# Mutational notes on a minibinder for a maize histidine kinase domain protein

The surface covered by this 69-residue binder is a sheet face on a histidine kinase domain-containing protein from *Zea mays*. Target strands supply L104, I106 and R108, the stretch from G150 to R160, and F162 to E168. Helix residues A118, V121, Q122 and F125 border one side, and loop residues such as N92 and R99 lie at another edge. The patch is mixed: greasy side chains such as I155 and L164 sit among charged ones such as R156 and E157.

Every structure and every verdict below is computed; nothing here has been measured at the bench.

Target sequence: MNTAGATIVHSLVLQKSEFSLGDVMNAVVSQTMSLLRERDLQLIRDIPDEIKDASAYGDQFRIQQVLADFLLSMAQSAPSENGWVEIQVRPNVKQNYDRTNTELFIFRFACPGEGLPADIVQDMFSNSQWSTQEGVGLSTCRKILKLMGGEVQYIRESERSFFLIVLELPQPRLAAGRENQLIC

Starting binder sequence: MKKREIFAPVPLKNPSVALIIFPLLETDDDGRQRYGILIYDLDTGESTTIGVDADDLDAVVEELKEELQ

The two are predicted to dock like this:
């Protein structure tokens, strides 16, 4: 992967609109389907109806791009035999605050096996001195995620590994302004 | 106990919890960035988030490390 993604982050302007989380997840799956089929990976979707029906305000295209890139990374690291990728999405409970009427979403993208090499994951958190091209790509992806108010961690367990992605998004009523007053 | 390797800027000794620090879509009364601390239970998948002012972030993180150890 070239460094064009890093250059894009420096000039990125978010294009915000109202969107459905269900539409986002369908688009993310659609963008990764050719790799899932090529690698014969089972897809496990664990997304409750309340998430599928949730509306949010943000840059739908960039959210889809970031989530798809993390999911593709998992799909590329999955083992070639009996491989699977799991997509889980959950809301998060906010304690002792809610000043902006936002929703928190936690995305978990998992696969079996050892997952990503440690040097690639270390590069993802680096601001400079990358040792891998895959790590540069993930670092750019994390920078775009952080621009949108999110963050990511990577967890390796003995039988699986996963990304944890948190993303806070405004509710569309408050971000959009007056239109809800005109619609009964 | 499951063996876990957590790649994060804020590591804990407790292998069952991940802390994720992220900027909130809000500011304090002085216009400074506020932060969320996501406390994620790696065994159950349950989680909560605490909002903190920038000036308090380091202190609250250290308190959470002590409580969760």
């Amino acid at each position: 992967m070239n460094t064009a993604g890093a250059t894009i982050v420096h000039s990125l302007v978010l294009q915000k609109s109202e969107f459905s989380l269900g539409d986002v997840m369908n688009a993310v799956v659609s963008q990764t389907m050719s790799l899932l089929r090529e690698r014969d990976l089972q897809l496990i979707r664990d997304i409750p109806d309340e998430i599928k029906d949730a509306s949010a305000y943000g840059d739908q295209f960039r959210i889809q791009q970031v989530l798809a890139d993390f999911l593709l990374s998992m799909a590329q690291s999955a083992p070639s035999e009996n491989g699977w990728v799991e997509i889980q999405v959950r809301p998060n409970v906010k304690q002792n605050y809610d000043r902006t009427n936002t929703e928190l979403f936690i995305f978990r993208f998992a696969c079996p096996g050892e997952g990503l090499p440690a040097d690639i994951v270390q590069d993802m958190f680096s601001n400079s001195q990358w040792s891998t091209q895959e790590g540069v790509g993930l670092s750019t992806c994390r920078k775009i995620l952080k621009l949108m108010g999110g963050e990511v961690q990577y967890i390796r367990e003995s039988e699986r590994s996963f990304f944890l992605i948190v993303l806070e998004l405004p509710q569309p009523r408050l971000a959009a302004g007056r239109e809800n007053q005109l619609i009964c | 106990m499951k063996k876990r390797e957590i790649f994060a800027p804020v590591p804990l000794k407790n292998p069952s919890v991940a802390l994720i620090i992220f900027p909130l879509l809000e500011t304090d009364d002085d216009g400074r960035q506020r932060y969320g601390i996501l406390i994620y239970d790696l065994d159950t998948g349950e989680s909560t988030t605490i909002g903190v002012d920038a000036d308090d972030l380091d202190a609250v993180v250290e308190e959470l490390k002590e409580e969760l150890q």

Each variant is built on the incumbent, the best design so far, and compared with it. Numbering runs along each chain as shown.

## F22→M, E26→G, T48→P

This variant looks at F22→M in strand 2, E26→G in a loop and T48→P in strand 4. Predicted call: no real effect on binding, so the incumbent stays. Binder F22 rests against target L104 and V166; M22 keeps both and adds E168. E26 loses its contact with target R99, and T48 gives up only glancing contacts around N92. Methionine is also large and apolar, which probably lets it fill the phenylalanine's place.

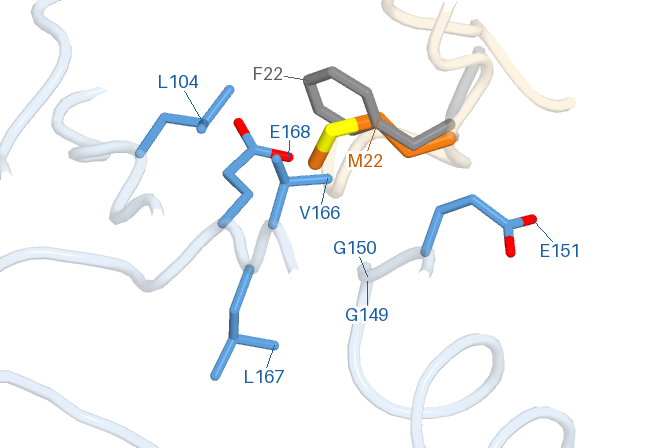
Close-up of F22→M, old side chain gray and new one orange, with target residues L104, G150, V166 and E168 among those in blue. Only one of the repeated predictions is pictured each time, with dashes for its possible hydrogen bonds; a bond that most other predictions lack is treated as absent in the text.

## I20→N, E26→H, G51→M

I20→N in strand 2, E26→H in a loop and G51→M in strand 4, when compared with the incumbent, produce much looser binding by prediction. The incumbent is kept. I20 lies on target E151 and Q153, E26 meets R99, and G51 only grazes Q95 and Y97. The variant's modelled arrangement is not reliable enough to read new contacts from, so the contacts cannot explain the drop. Asparagine does put a polar group where an apolar one was, a possible but unproven cause.

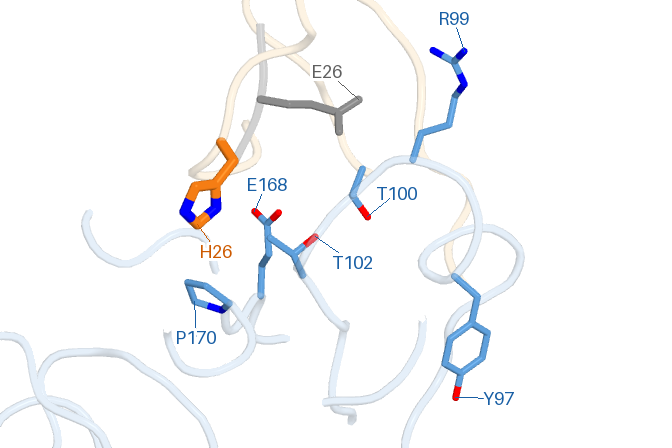
Close-up of E26→H with target residues Y97, R99, T100, T102, E168 and P170.

## K2→L, F7→H, A8→L

Annotation for K2→L, F7→H and A8→L, near the binder's N-terminus: predicted affinity-neutral. The incumbent stands. In strand 1, F7 covers target A118, V121, Y154 and R156 and pairs backbone to backbone with Y154; H7 keeps none of this and touches F125 instead. L8 still lies on Q153, as A8 did. K2 had sat near R160, and L2 merely grazes E157 and S158. Removing that like-charge pair may offset some of what F7 gives up.

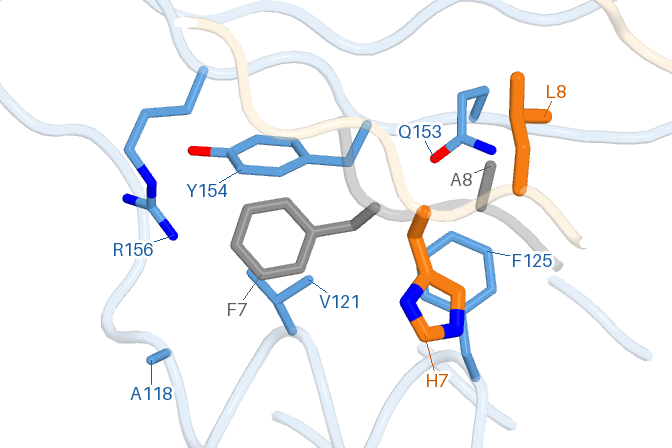
Close-up of F7→H and A8→L with target residues A118, V121, F125, Q153, Y154 and R156.

## L24→V, E26→D, L38→A

Here the mutations are L24→V and E26→D, in the loop after strand 2, and L38→A in strand 3. Predicted call: binding is about unchanged, and the incumbent remains. V24 grazes target Y97 and E168 where L24 sat firmly on Y97. A38 loses I106 and only brushes V166. D26 holds on to R99 and reaches T100. Aspartate keeps the negative charge beside R99, which probably makes this swap a mild one.

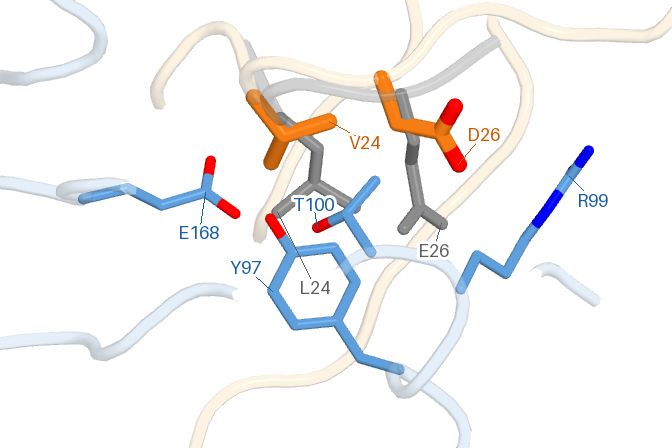
Close-up of E26→D and L24→V with target residues Y97, R99, T100 and E168.

## G45→E, T48→V, T49→I

Set against the incumbent, G45→E, T48→V and T49→I, all in strand 4, produce tighter binding by prediction. This variant becomes the incumbent. G45 had no steady contact; E45 hydrogen-bonds to target Q88 and forms a salt bridge with R108. V48 now lies against K94. I49 loses the hydrogen bond T49 made to N92 but still covers N92, Y97 and L104, and its backbone pairing moves from V93 and Q95 to K94 and N96. The likeliest contributor is the new negative charge facing R108, though the three mutations are not separated.

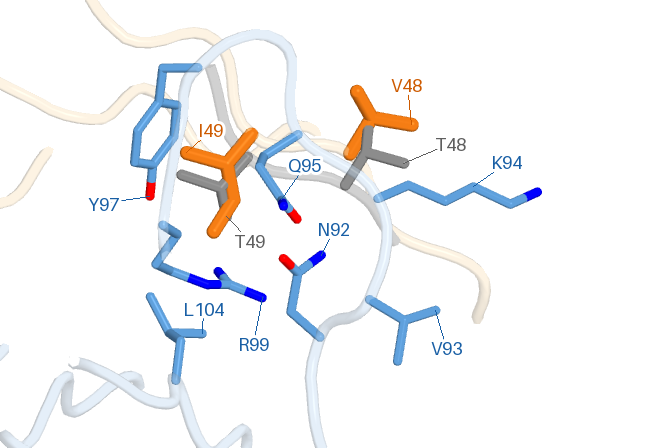
Close-up of T49→I and T48→V with target residues N92, V93, K94, Q95, Y97, R99 and L104.

## L25→I, E26→M, E46→Q

Annotation for L25→I and E26→M in the loop, with E46→Q in strand 4: affinity-reducing, as predicted. The incumbent is retained. L25 covers target T102, E168, L169 and P170 and has a backbone hydrogen bond to E168; I25 only skims K146 and G149. M26 moves onto T102 and E168, while position 46 grazes K94 before and after. Isoleucine is as greasy as leucine, so the loss seems to reflect displaced contacts rather than a change in polarity.

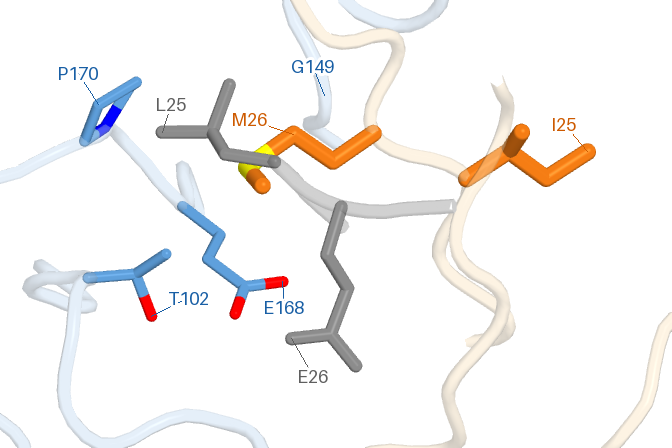
Close-up of L25→I and E26→M, with the old binder laid onto the new pose and target residues T102, G149, E168 and P170.

## A8→S, I20→A, L25→S

This variant combines A8→S in a loop, I20→A in strand 2 and L25→S in the loop after it. Predicted call: binding improves, and this becomes the incumbent. S8 keeps its contact with target Q153 and adds a hydrogen bond to it. A20 lets go of L164 and V166 but stays on E151 and Q153. S25 gives up the packing against T102, L169 and P170, keeps the backbone hydrogen bond to E168 and adds another to the same residue. Serine's hydroxyl suits such polar partners, a plausible reason for the gain, but the trio is untested in parts.

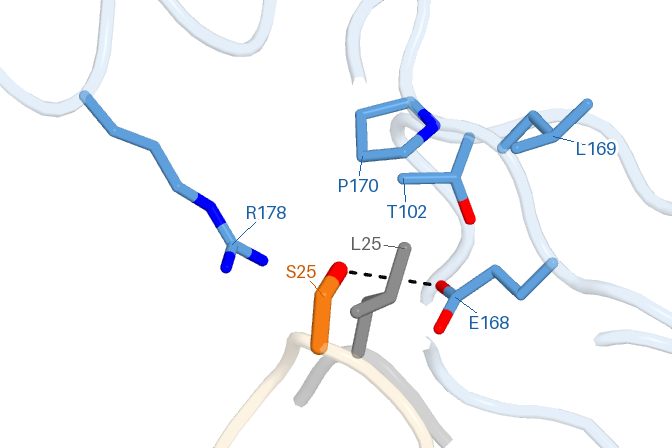
Close-up of L25→S with target residues T102, E168, L169, P170 and R178.

## L19→Q, Y40→M, L42→T

L19→Q in strand 2, Y40→M in strand 3 and L42→T in the loop that follows, when compared with the incumbent, are expected to produce far looser binding. The incumbent stays. L19 offers a backbone hydrogen bond to target Q153, Y40 covers I106 and L164, and L42 covers I155 and F162. No trustworthy arrangement emerges for the variant, so its own contacts cannot be read. Threonine is smaller and more polar than leucine, a probable poor match for I155 and F162.

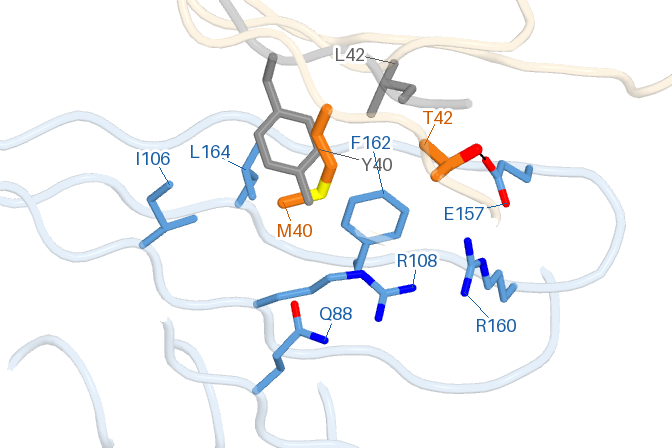
Close-up of Y40→M and L42→T with target residues Q88, I106, R108, E157, R160, F162 and L164.

## P9→N, L24→H, Y40→M

Annotation for P9→N and L24→H, both in loops, and Y40→M in strand 3: affinity-reducing, by prediction. The incumbent is unchanged. N9 hydrogen-bonds to target E151 but leaves F125, which P9 touches. H24 gains hydrogen bonds to Y97 and R99 and still meets E168. M40 keeps I106 and L164. Elsewhere S8 and S25 lose side-chain hydrogen bonds to Q153 and E168. Polar asparagine is probably a poorer neighbor for F125, and the new hydrogen bonds do not make up the difference.

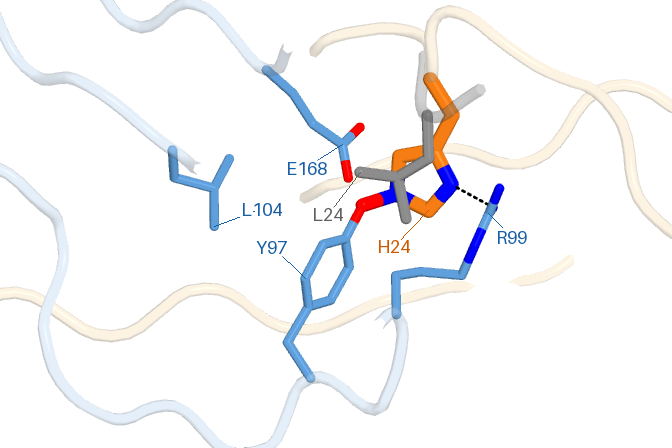
Close-up of L24→H with target residues Y97, R99, L104 and E168.

## F7→I, S25→P, S47→G

The mutations here are F7→I in strand 1, S25→P in a loop and S47→G in strand 4. Predicted call: binding is greatly reduced, and the incumbent holds. I7 keeps target V121, F125, Y154 and the backbone pairing, losing only A118 and Q122. P25 has no steady contact, so both hydrogen bonds to E168 vanish. G47 loses the hydrogen bond to N92. Neither proline nor glycine has a hydroxyl to replace serine's, which probably hurts more than the trimmed contact at position 7.

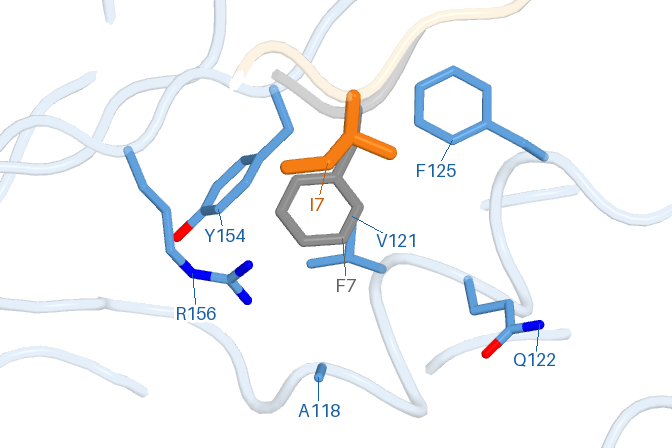
Close-up of F7→I with target residues A118, V121, Q122, F125, Y154 and R156.

## A20→G, L42→A, S47→A

Compared with the incumbent, A20→G in strand 2, L42→A in a loop and S47→A in strand 4 produce much looser binding, according to the prediction. The incumbent is kept. G20 only skims target E151 and Q153. A42 leaves I155 and F162 and brushes E157. A47 no longer hydrogen-bonds to N92. The backbone hydrogen bond from L19 to Q153 also goes. All three side chains shrink or lose polarity, and the smaller ones probably cover too little of the target.

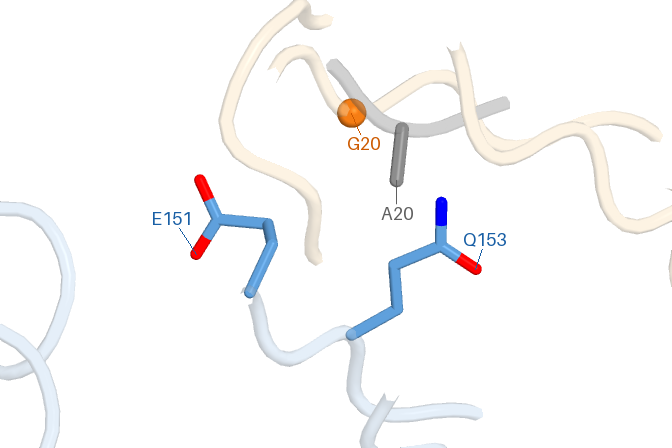
Close-up of A20→G with target residues E151 and Q153.

## I21→E, L24→Q, I50→A

Annotation for I21→E in strand 2, L24→Q in a loop and I50→A in strand 4: strongly affinity-reducing, as modelled. The incumbent remains. The binder shifts on the target. Q24 loses E168, and F7 loses A118 and Q122. Yet I21 had only grazed E151, and I50 had no steady contact, so direct contacts explain little. A charge replacing apolar I21 may unsettle the binder itself, but that is a guess.

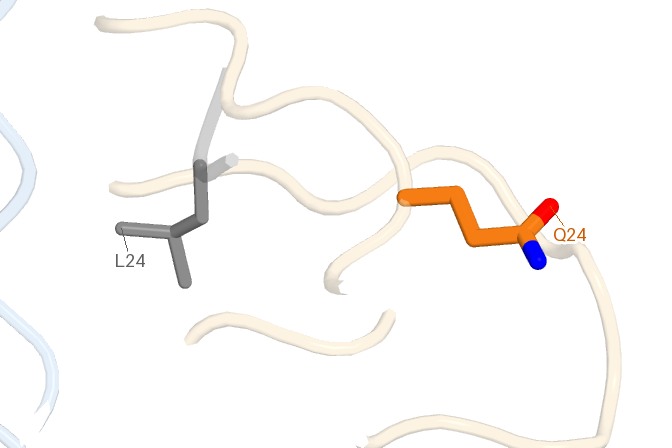
Close-up of L24→Q, with the old binder laid onto the new pose and no target residue near enough to draw.

## E5→K, I6→T, F7→I

This variant changes three neighbors in strand 1: E5→K, I6→T and F7→I. Predicted call: binding is severely reduced, and the incumbent stays. E5 pairs with target R156 through both backbone and salt bridge, I6 covers I155, and F7 sits among A118, V121, Q122, F125 and Y154. All three lose steady contact as the binder shifts, and R4 loses its salt bridge with E157. Lysine sets positive charge against R156, a likely source of trouble, though the mutations are not isolated.

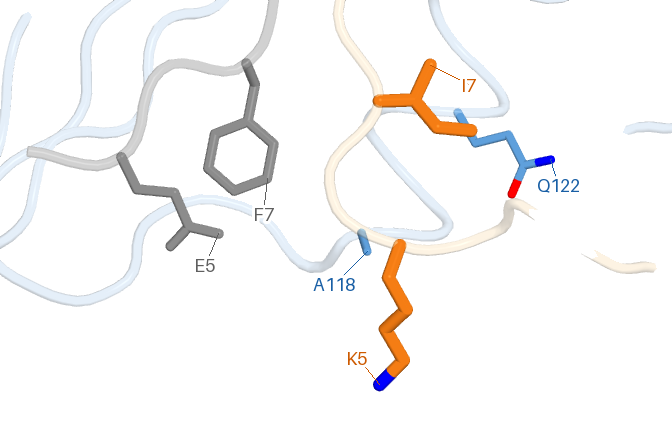
Close-up of F7→I and E5→K, with the old binder laid onto the new pose and target residues A118 and Q122.

## E26→S, L38→A, Y40→T

E26→S in a loop, with L38→A and Y40→T in strand 3, yields looser binding than the incumbent, by prediction. The incumbent is not replaced. S26 leaves target R99 but gains T100 and hydrogen bonds to E168. A38 only brushes V166. T40 keeps L164 and loses I106. The hydrogen bond from S47 to N92 disappears too. Threonine lacks tyrosine's broad aromatic ring, which probably costs cover over the apolar pair I106 and L164.

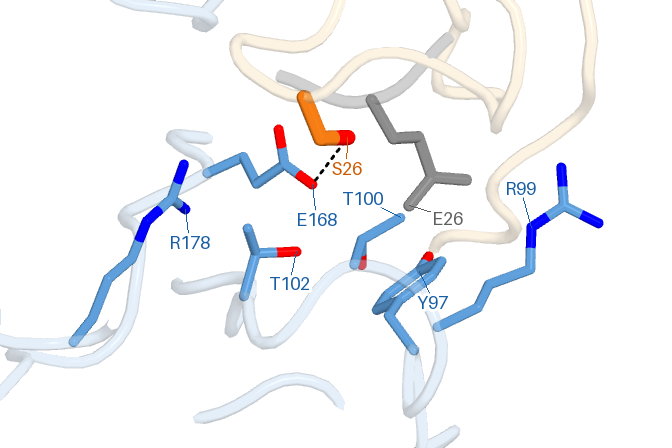
Close-up of E26→S with target residues Y97, R99, T100, T102, E168 and R178.

## R4→L, F22→V, D29→E

Annotation for R4→L in strand 1, F22→V in strand 2 and D29→E in a loop: predicted to be strongly affinity-reducing. The incumbent stays. R4 forms a salt bridge with target E157; L4 merely grazes that area. V22 keeps V166 but not L104 or G150. D29 had only skimmed R99, and E29 does not reach it. Leucine has no charge to offer E157, a likely part of the loss alongside the smaller side chain at 22.

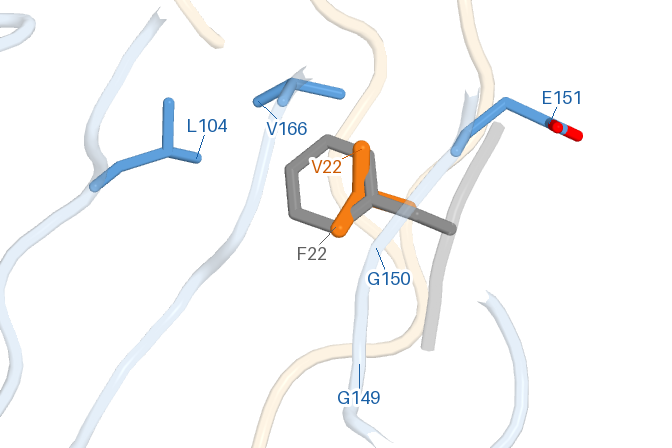
Close-up of F22→V with target residues L104, G149, G150, E151 and V166.

## E5→R, I49→P, G51→T

The mutations are E5→R in strand 1, and I49→P and G51→T in strand 4. Predicted call: binding is about the same, so the incumbent is kept. R5 retains the backbone pairing with target R156 but swaps a salt bridge for a like charge. P49 keeps N92, trades L104 for Y97, and T51 settles on Y97 and R99. Threonine has a side chain where glycine has none, and its added contact may balance the losses.

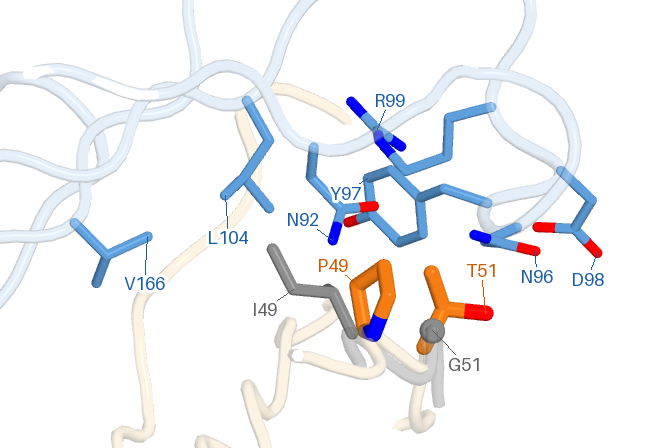
Close-up of I49→P and G51→T with target residues N92, N96, Y97, D98, R99, L104 and V166.

## R4→M, F22→L, I49→M

R4→M in strand 1, F22→L in strand 2 and I49→M in strand 4, when compared with the incumbent, produce far looser binding in the prediction. The incumbent stands. M4 still touches target E157, without the salt bridge. L22 keeps G150 and V166, gains E151 and loses L104. M49 leaves N92 but covers Q95, Y97 and L104 and pairs with K94 and N96. With so much packing retained, the missing positive charge at position 4 is the likeliest culprit, though not a proven one.

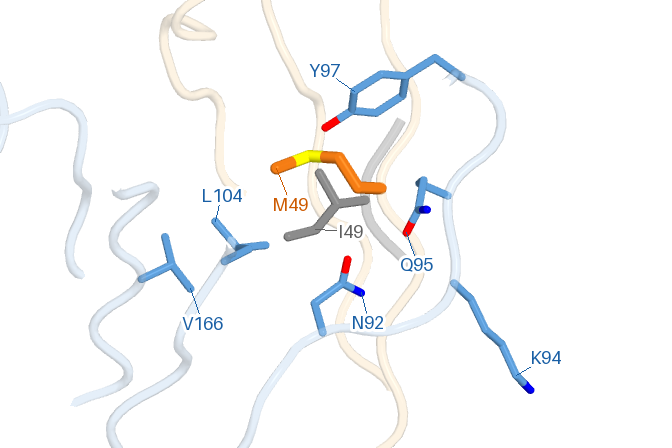
Close-up of I49→M with target residues N92, K94, Q95, Y97, L104 and V166.

## The overall best design

The best design is the incumbent carrying G45→E, T48→V, T49→I, A8→S, I20→A and L25→S. It is predicted to bind far better than the starting binder, and its modelled interface is confident.

Final binder sequence: MKKREIFSPVPLKNPSVALAIFPLSETDDDGRQRYGILIYDLDTEESVIIGVDADDLDAVVEELKEELQ

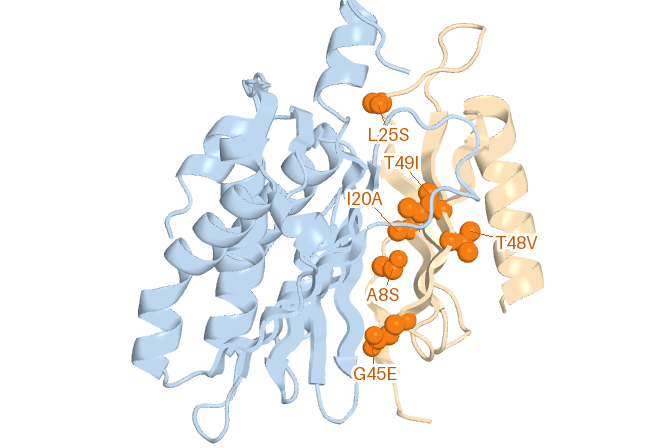
The whole final complex, target pale blue and binder pale orange, with the side chains that differ from the start shown as orange spheres.

## What this target wants from a binder

The predictions favor charges that answer the target's own. Position 4 should stay positive opposite E157: both uncharged replacements fare far worse, though each time F22 changes too. A negative side chain at 45 suits R108 and, in the final model, R160. Position 5 is less clear: lysine appears in a failing trio, yet arginine is tolerated in another.

Apolar cover matters around I155, F162, I106 and L164. Position 42 favors a large greasy side chain, since threonine and alanine both come with large losses. Tyrosine looks best kept at 40, and proline at 9, where it reaches F125. At 7, phenylalanine is the safer choice, although histidine is tolerated in one early variant. Position 22 accepts methionine; leucine and valine appear only beside the loss of R4.

Small polar side chains suit certain spots: serine at 8 by Q153, at 25 by E168 and at 47 by N92. Alanine works at 20, where glycine and asparagine accompany large losses. Position 49 accepts isoleucine, and proline costs little there. Position 26 tolerates glycine or aspartate in neutral variants.

The predictions advise against removing the charge at 4, shrinking 42, stripping the hydroxyl from 47, or placing proline at 25. They also caution against a charge at 21, even though that residue hardly meets the target. Most of these lessons come from mutations made together, so each is a lead to test singly, not a settled rule.